# Designing a nanobody against Streptomyces acyl carrier protein

Target, acyl carrier protein from Streptomyces: MTVPTVPTREEIVAQLAEILHEVAGVVPAEVTEEKSLVEELDVDSLAMAEVIVVAEERFGIELPEEEMKDMRTVLDIVIRVEKRAAS

Starting nanobody (numbered sequentially along the chain): QVQLVESGGGLVQAGGSLRLSCAASERTSSFLTAGWFRQAPGKEREFVAAILIKYGVTDYADSVKGRFTISRDNNKNTISLQMNSLKPEDTAVYYCAARKKGGRPRLAESYDHWGQGTQVTVSS

Predicted structure:
Amino acid sequence: MTVPTVPTREEIVAQLAEILHEVAGVVPAEVTEEKSLVEELDVDSLAMAEVIVVAEERFGIELPEEEMKDMRTVLDIVIRVEKRAAS
Amino acid sequence: QVQLVESGGGLVQAGGSLRLSCAASERTSSFLTAGWFRQAPGKEREFVAAILIKYGVTDYADSVKGRFTISRDNNKNTISLQMNSLKPEDTAVYYCAARKKGGRPRLAESYDHWGQGTQVTVSS
């Protein structure tokens, strides 16, 4: 895995789709920004927390644990990754 | 090599409690996820509970929700399963499992390290 200086939103979504597939069995083609993680992609709370930890490793960032409850959609993760990667 | 050793199994009356412990040969903080699975004779191994080590987030099979509690103690390098309100259908060999990489937390195939198992028998 290579991590560019600041990944594009498209790169972030693509990597999240791979992570969601690996951790939760989500079909990567179903992953779009507006999708609800629990309701539409069937990601339970443990799988969600695993996705966050794996994303931290892949993007080289830290995501605050207290914000996990606010990550309802794929976009919610994307914007936090963008914010932390730009720092 | 990672080694996991379960203890705490035994015979208990229905409605009783047992606490299973899983000792790890290395720091539990080195794992991403640990869990408990069980297998009754002639049946497939089934998911019981899992815990994400970093954050302590847990998940449980519906059949044990509200009765079982998984926890970790990073100081003692152990993963525990507190089992309350035990039923005869909880009778099985219980296995501790752990992994260091992402995977599907409920699927046994996602776990790289396994203990030898400890027998739990719940009599009616």

All structures and outcomes here were computed, and none was measured.

## Step 1: Y55W

The binder's Tyr55, in CDR2, touched target Val53, Glu65 and Met68 and hydrogen-bonded to Glu56. With Y55W in place, the target was predicted to be engaged far better than by the starting design.

Trp55 lost the hydrogen bond but kept the other contacts and added target Ala49 and Ile52. Its larger ring probably covered this mostly hydrophobic patch more fully. The swap was kept.

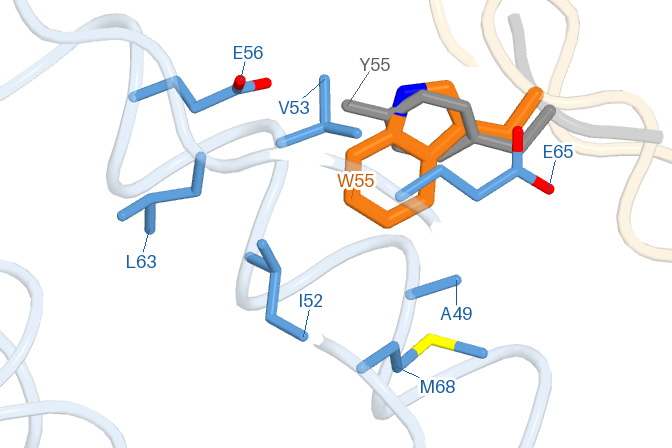
Y55W, with the old side chain gray, the new one orange, and target residues including Ala49, Ile52 and Met68 blue. The close-ups each come from a single predicted structure, whose polar contacts are dashed; some don't hold up in repeat predictions, and the text doesn't count them.

## Step 2: W55Y/V57F/G103K

Near Trp55, the binder's Val57 rested on target Leu46 and Ala49, while Gly103 in CDR3 made a backbone hydrogen bond to target Glu50. Were the binder to take on W55Y/V57F/G103K, the predicted result would be a large loss of binding.

Tyr55 returned to its smaller footprint, Phe57 traded target Leu46 for Glu65 and Met68, and Lys103 lost the backbone bond. Undoing step 1 probably explained part of the loss. The swaps were dropped.

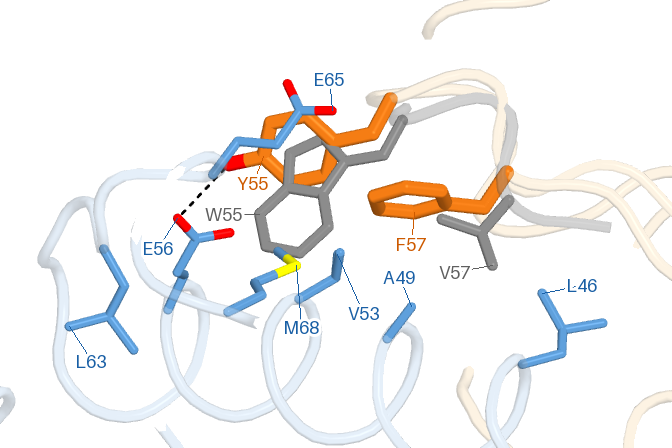
W55Y/V57F beside target Leu46, Ala49, Val53 and Met68.

## Step 3: R99K

The binder's Arg99, in CDR3, formed a salt bridge with target Glu50. Relative to the best design so far, R99K raised the predicted affinity.

Lys99 preserved the bridge, and the binder's Leu52 gained contact with target Val53. The smaller cation may have let neighboring residues settle closer. Lys99 was carried forward.

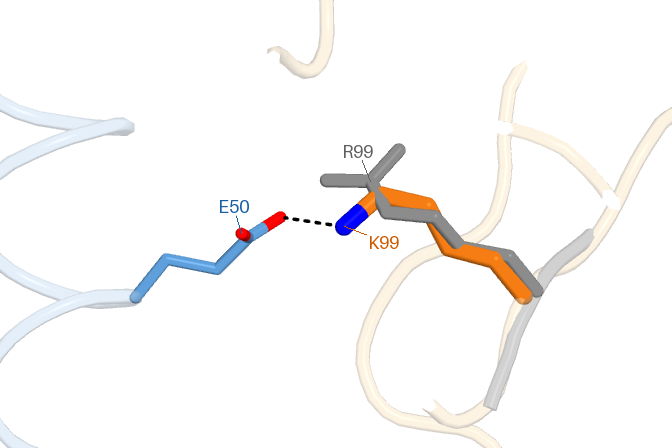
R99K beside target Glu50.

## Step 4: V57I/D59N/P105R

The binder's Val57, Asp59 and Pro105 all touched target Leu46; Val57 also reached target Ala49, and Asp59 lay near the similarly charged target Asp44. With V57I/D59N/P105R in place, modelled engagement was far worse than for the best design so far.

Asn59 removed the charge conflict and Arg105 formed a salt bridge with target Asp44. However, Ile57 lost target Ala49 and the binder's Gly103 lost its bond to target Glu50, which may have outweighed the better charge pairing. None was kept.

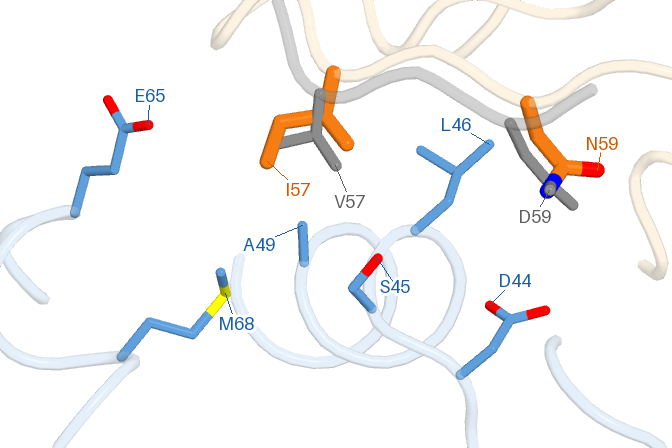
V57I/D59N beside target Asp44, Leu46 and Ala49.

## Step 5: W55L

The binder's Trp55 spanned target Ala49, Ile52, Val53, Glu65 and Met68. Taking on W55L resulted in a large loss of predicted binding.

Leu55 reached only target Val53, suggesting that hydrophobicity was not enough without the broad ring. Trp55 stayed.

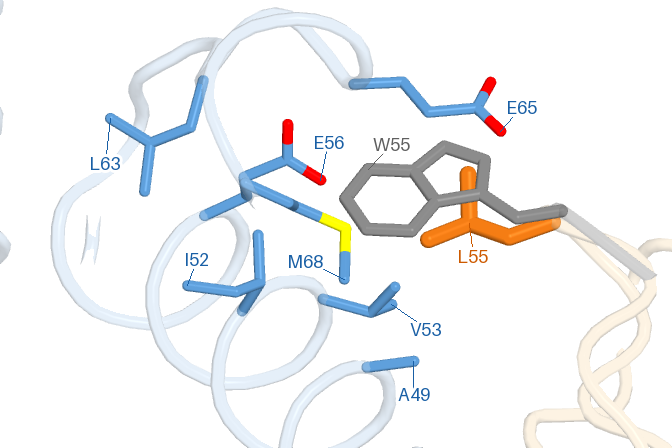
W55L among target Ala49, Ile52, Val53 and Met68.

## Step 6: L32H/T33I/R104P

In the binder's CDR1, Leu32 touched target Glu50 and Val53, and Thr33 hydrogen-bonded to that glutamate. In CDR3, Arg104 bonded backbone to backbone with target Glu22. Relative to the best design so far, L32H/T33I/R104P lowered the computed affinity.

His32 added a hydrogen bond to target Glu57, Ile33 lay against target Leu46 and Glu50, and Pro104 met target Ala24. Hydrogen bonds from binder positions 33, 103 and 104 disappeared. Their combined loss may have mattered, but no swap could be singled out. All were discarded.

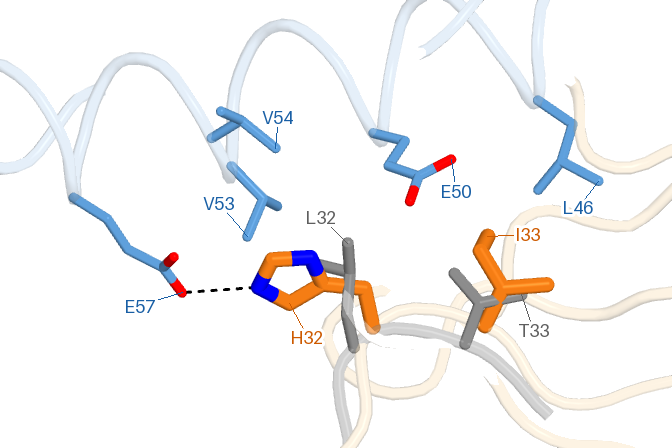
L32H/T33I beside target Leu46, Glu50 and Glu57.

## Step 7: T33V/G102P/R104K

The binder's Thr33 and Arg104 bonded to target Glu50 and Glu22 respectively, while its Gly102 only grazed target Glu22, Val23, Glu50 and Val54. With T33V/G102P/R104K in place, the target was predicted to be engaged better than by the best design so far.

Pro102 settled against target Glu22 and Val54, Lys104 met target Ala24, and Val33 scarcely reached target Glu50. Added packing and a stiffer CDR3 may have repaid the lost hydrogen bonds, though the swaps were not separated. All three were kept.

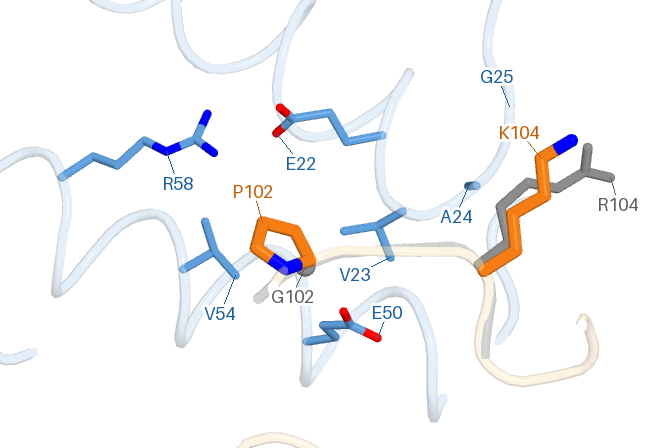
G102P/R104K beside target Glu22, Ala24 and Val54.

## Step 8: W55L

In the updated binder, Trp55 still covered the target patch around Ile52 and Met68. Were this binder to take on W55L, the expected result would be a loss of binding.

This time Leu55 touched target Ala49, Val53 and Glu65, but it again missed Ile52 and Met68, probably for lack of reach. The swap was dropped.

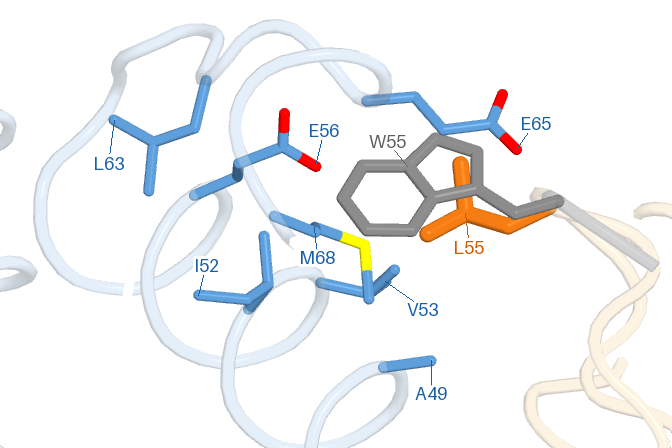
W55L beside target Ala49, Val53 and Glu65.

## Step 9: P102L/G103N

The binder's Pro102 rested on target Glu22 and Val54, and its Gly103 backbone bonded to target Glu50. Relative to the best design so far, P102L/G103N sharply lowered the predicted affinity.

The variant could not be placed reliably on the target, so its contacts offered no explanation. The loop's shape may have depended on the proline, the glycine or both, and both stayed.

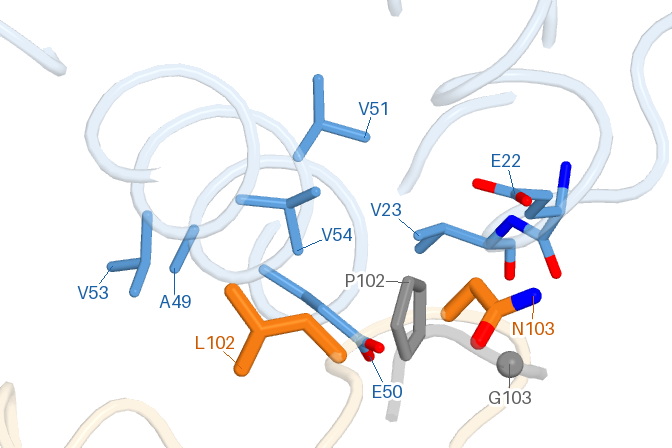
P102L/G103N laid onto the earlier design's pose, near target Glu22, Glu50 and Val54.

## Step 10: W55E

The binder's Trp55 touched target Glu65 as well as the hydrophobic residues beside it. With W55E in place, modelled engagement was far worse than for the best design so far.

Glu55 kept only target Val53 and Glu65, and put a negative charge near Glu56 and Glu65. The binder's Pro102 also lost target Glu22. Repulsion probably compounded the lost packing, and the swap was rejected.

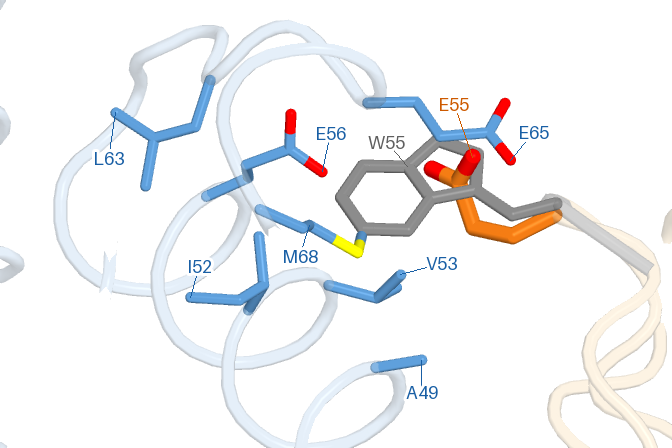
W55E beside target Val53, Glu56 and Glu65.

## Step 11: W55N/D59F

The binder's Trp55 covered the patch around target Val53, while its Asp59 touched target Leu46 close to Asp44. Taking on W55N/D59F resulted in a large loss of computed binding.

Asn55 only brushed target Val53 and Glu65. Phe59 met target Ser45, Leu46 and Ala49, while the binder's Val57 lost the latter two. Binder Phe47 and Arg106 reached target Leu46, and Arg106 formed a salt bridge with target Asp44. These gains apparently could not replace the tryptophan. Neither swap was kept.

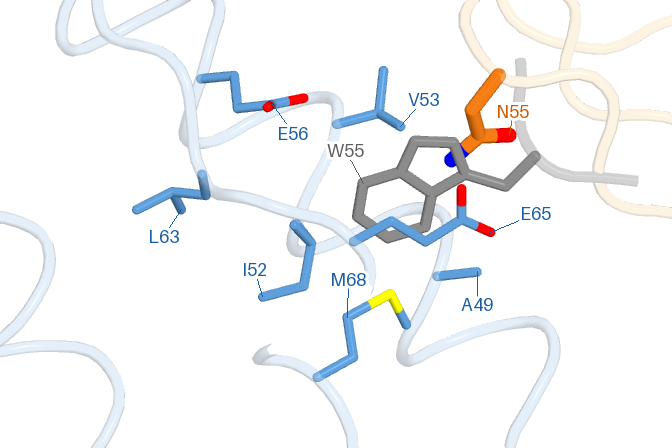
W55N beside target Val53, Glu65 and Met68.

## Step 12: W55H

The binder's Trp55 bridged from target Ala49, Ile52 and Val53 to Glu65 and Met68. Relative to the best design so far, W55H lowered the predicted affinity.

His55 hydrogen-bonded to target Glu65 and touched Met68 but left the helix carrying Val53, and the binder's Pro102 lost target Glu22. The smaller, more polar ring seemed unable to span the patch. Trp55 was retained.

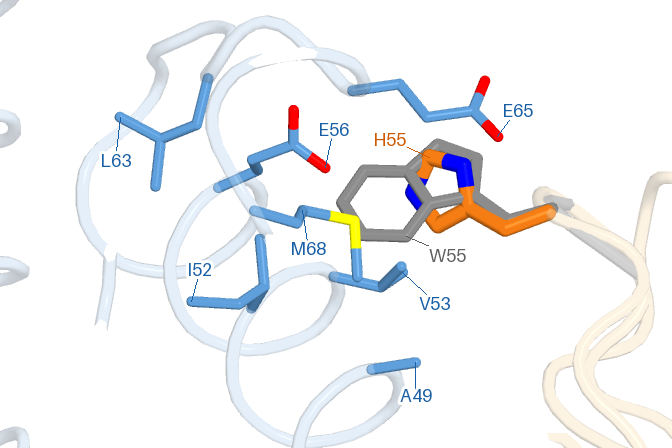
W55H beside target Ile52, Glu65 and Met68.

## Step 13: K104R/P105Y

In the binder's CDR3, Lys104 touched target Ala24 and Pro105 touched target Leu46. With K104R/P105Y in place, the target was predicted to be engaged better than by the best design so far.

Tyr105 lay against target Asp44, Leu46 and Ala47 and hydrogen-bonded to Asp44, while Arg104 only skimmed target Glu22 through Gly25. The binder's Leu52 also gained target Leu46. Tyrosine's ring and hydroxyl plausibly suited this mixed hydrophobic and acidic surface, though it was not tried alone. Both swaps were carried forward.

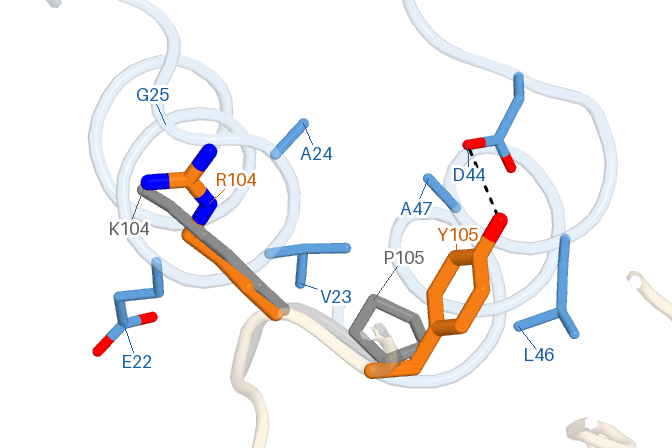
K104R/P105Y beside target Ala24, Asp44, Leu46 and Ala47.

## Step 14: K54N/P102N

The binder's Lys54, in CDR2, touched target Val53 and formed a salt bridge with Glu56; its Pro102 rested on target Glu22 and Val54. Were the binder to take on K54N/P102N, the predicted result would be a large loss of binding.

Asn54 lost the bridge and hardly reached target Val53, whereas Asn102 kept proline's contacts and added a hydrogen bond to target Glu22. That made the missing lysine the likelier cause, without proving it. Both swaps were dropped.

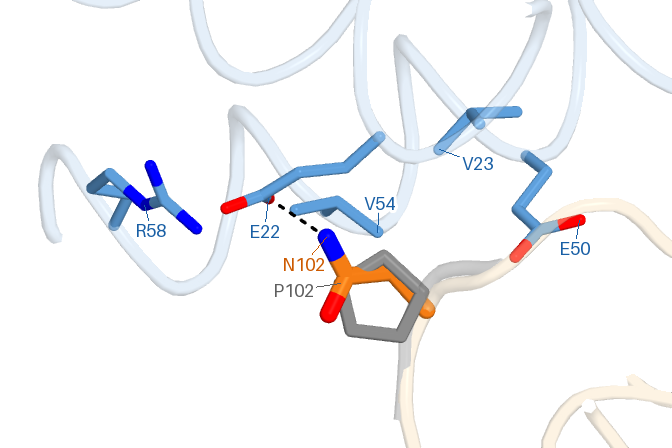
P102N beside target Glu22 and Val54.

## Step 15: L52N/W55L/Y105H

The binder's Leu52 touched target Leu46, Ala49 and Glu50, its Trp55 covered the hydrophobic patch, and its Tyr105 held target Asp44, Leu46 and Ala47. Relative to the best design so far, L52N/W55L/Y105H lowered the modelled affinity.

Asn52 kept only target Ala49, His105 kept only target Leu46, and Leu55 missed target Ile52 and Met68. In CDR1, Val33 gained target Leu46 and Leu32 lost target Glu50. Thinner packing overall was the likely cause, and the set was discarded.

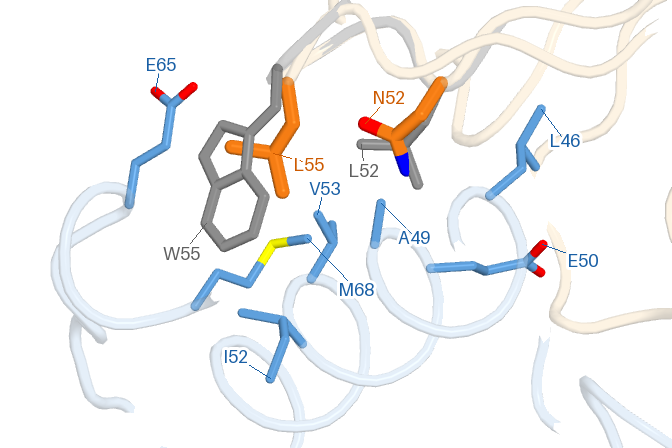
L52N/W55L beside target Leu46, Ala49, Ile52 and Met68.

## Step 16: R104N

The binder's Arg104 made only glancing contact with target Glu22 through Gly25. With R104N in place, the target was predicted to be engaged about as well as by the best design so far.

Asn104 merely brushed target Glu22 and Val23, and the binder's Val57 lost target Ser45. Neither side chain at 104 seemed to contribute much. Arg104 stayed.

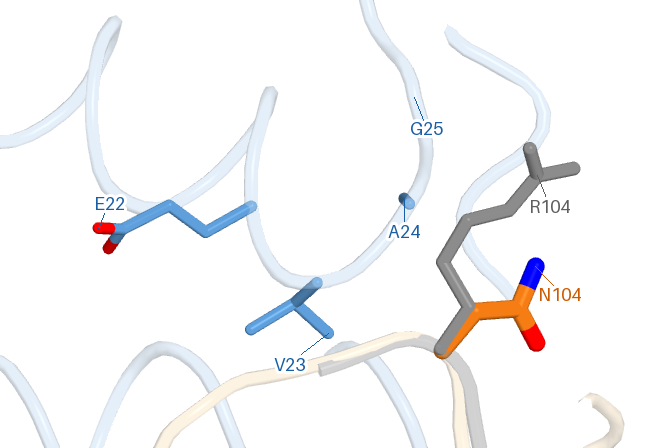
R104N beside target Glu22, Val23, Ala24 and Gly25.

## Step 17: P102Q

The binder's Pro102 sat against target Glu22 and Val54. Taking on P102Q resulted in essentially no change in predicted binding.

Gln102 kept those contacts, added target Val23 and hydrogen-bonded to Glu22 and Arg58. The binder's Arg104 also gained a backbone bond to target Glu22. The costs of desolvating an amide and loosening the loop may have cancelled these gains. Pro102 was retained.

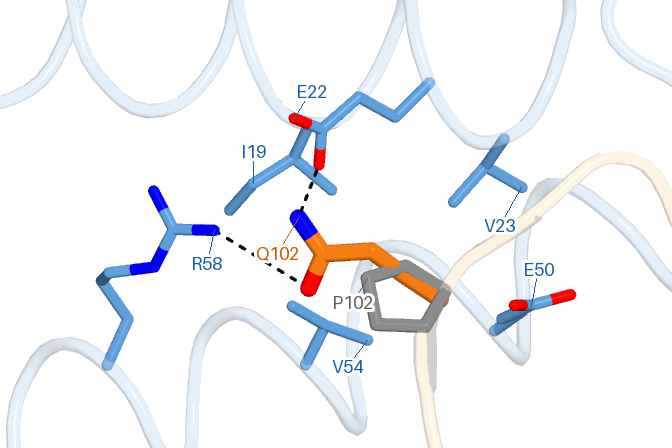
P102Q beside target Glu22, Val23, Val54 and Arg58.

## Step 18: I51V

The binder's Ile51, in CDR2, scarcely reached target Leu46. Relative to the best design so far, I51V neither raised nor lowered the computed affinity appreciably.

Val51 was just as peripheral, which probably explained the indifference. The swap was not adopted.

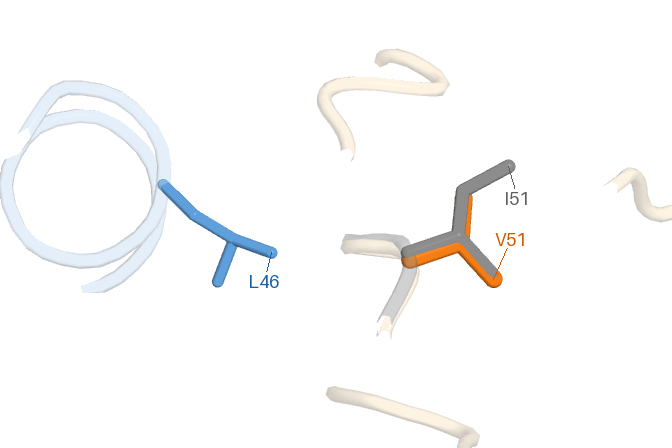
I51V beside target Leu46.

## Step 19: T58W

The binder's Thr58, in CDR2, grazed target Ser45 and Leu46. With T58W in place, modelled engagement was about as good as for the best design so far.

Trp58 only brushed target Leu46, suggesting that its extra bulk lay outside the interface. Thr58 stayed.

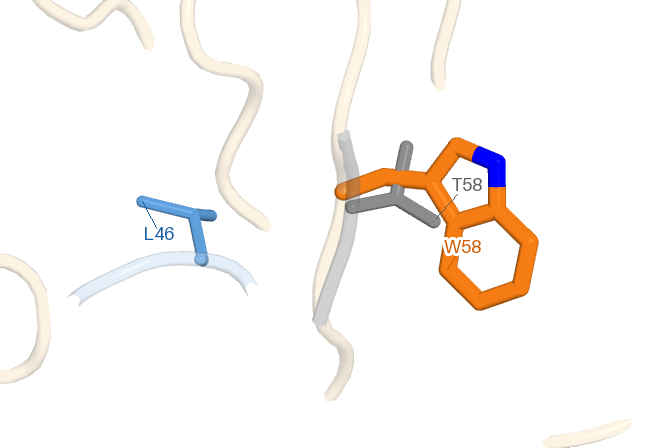
T58W beside target Leu46.

## The final design

The best design overall came from step 13 and was predicted to bind far better than the start. It carried T33V/Y55W/R99K/G102P/P105Y, with position 104 back at its original arginine.

Final sequence: QVQLVESGGGLVQAGGSLRLSCAASERTSSFLVAGWFRQAPGKEREFVAAILIKWGVTDYADSVKGRFTISRDNNKNTISLQMNSLKPEDTAVYYCAAKKKPGRYRLAESYDHWGQGTQVTVSS

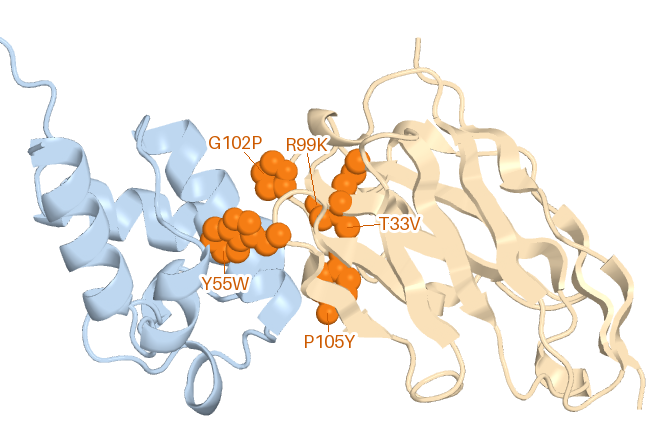
The final complex, with the target pale blue, the binder pale orange and the side chains that differ from the start as orange spheres.

## What this target wants from a binder

The predictions most clearly favored tryptophan at binder position 55, spanning target Ala49, Ile52, Val53, Glu65 and Met68. Tyrosine, leucine, histidine and glutamate each did worse there. Nearby, the binder's hydrophobic Leu32, Leu52 and Val57 covered the target helix from Ser45 to Val53.

The favored designs also gave the target's acids partners: binder Lys54 for Glu56, Lys99 and the Gly103 backbone for Glu50, and Tyr105 for Asp44. Of these, only Lys99 was tested on its own. Proline and glutamine served about equally at binder position 102, and positions 51, 58 and 104 tolerated the single swaps tried.

The predictions argued against a smaller or acidic residue at binder position 55 and, on the weaker evidence of combined swaps, against losing the Lys54 salt bridge or the Gly103 backbone bond. Extra hydrogen bonds or salt bridges did not reliably improve predicted binding, especially when hydrophobic packing was lost alongside them.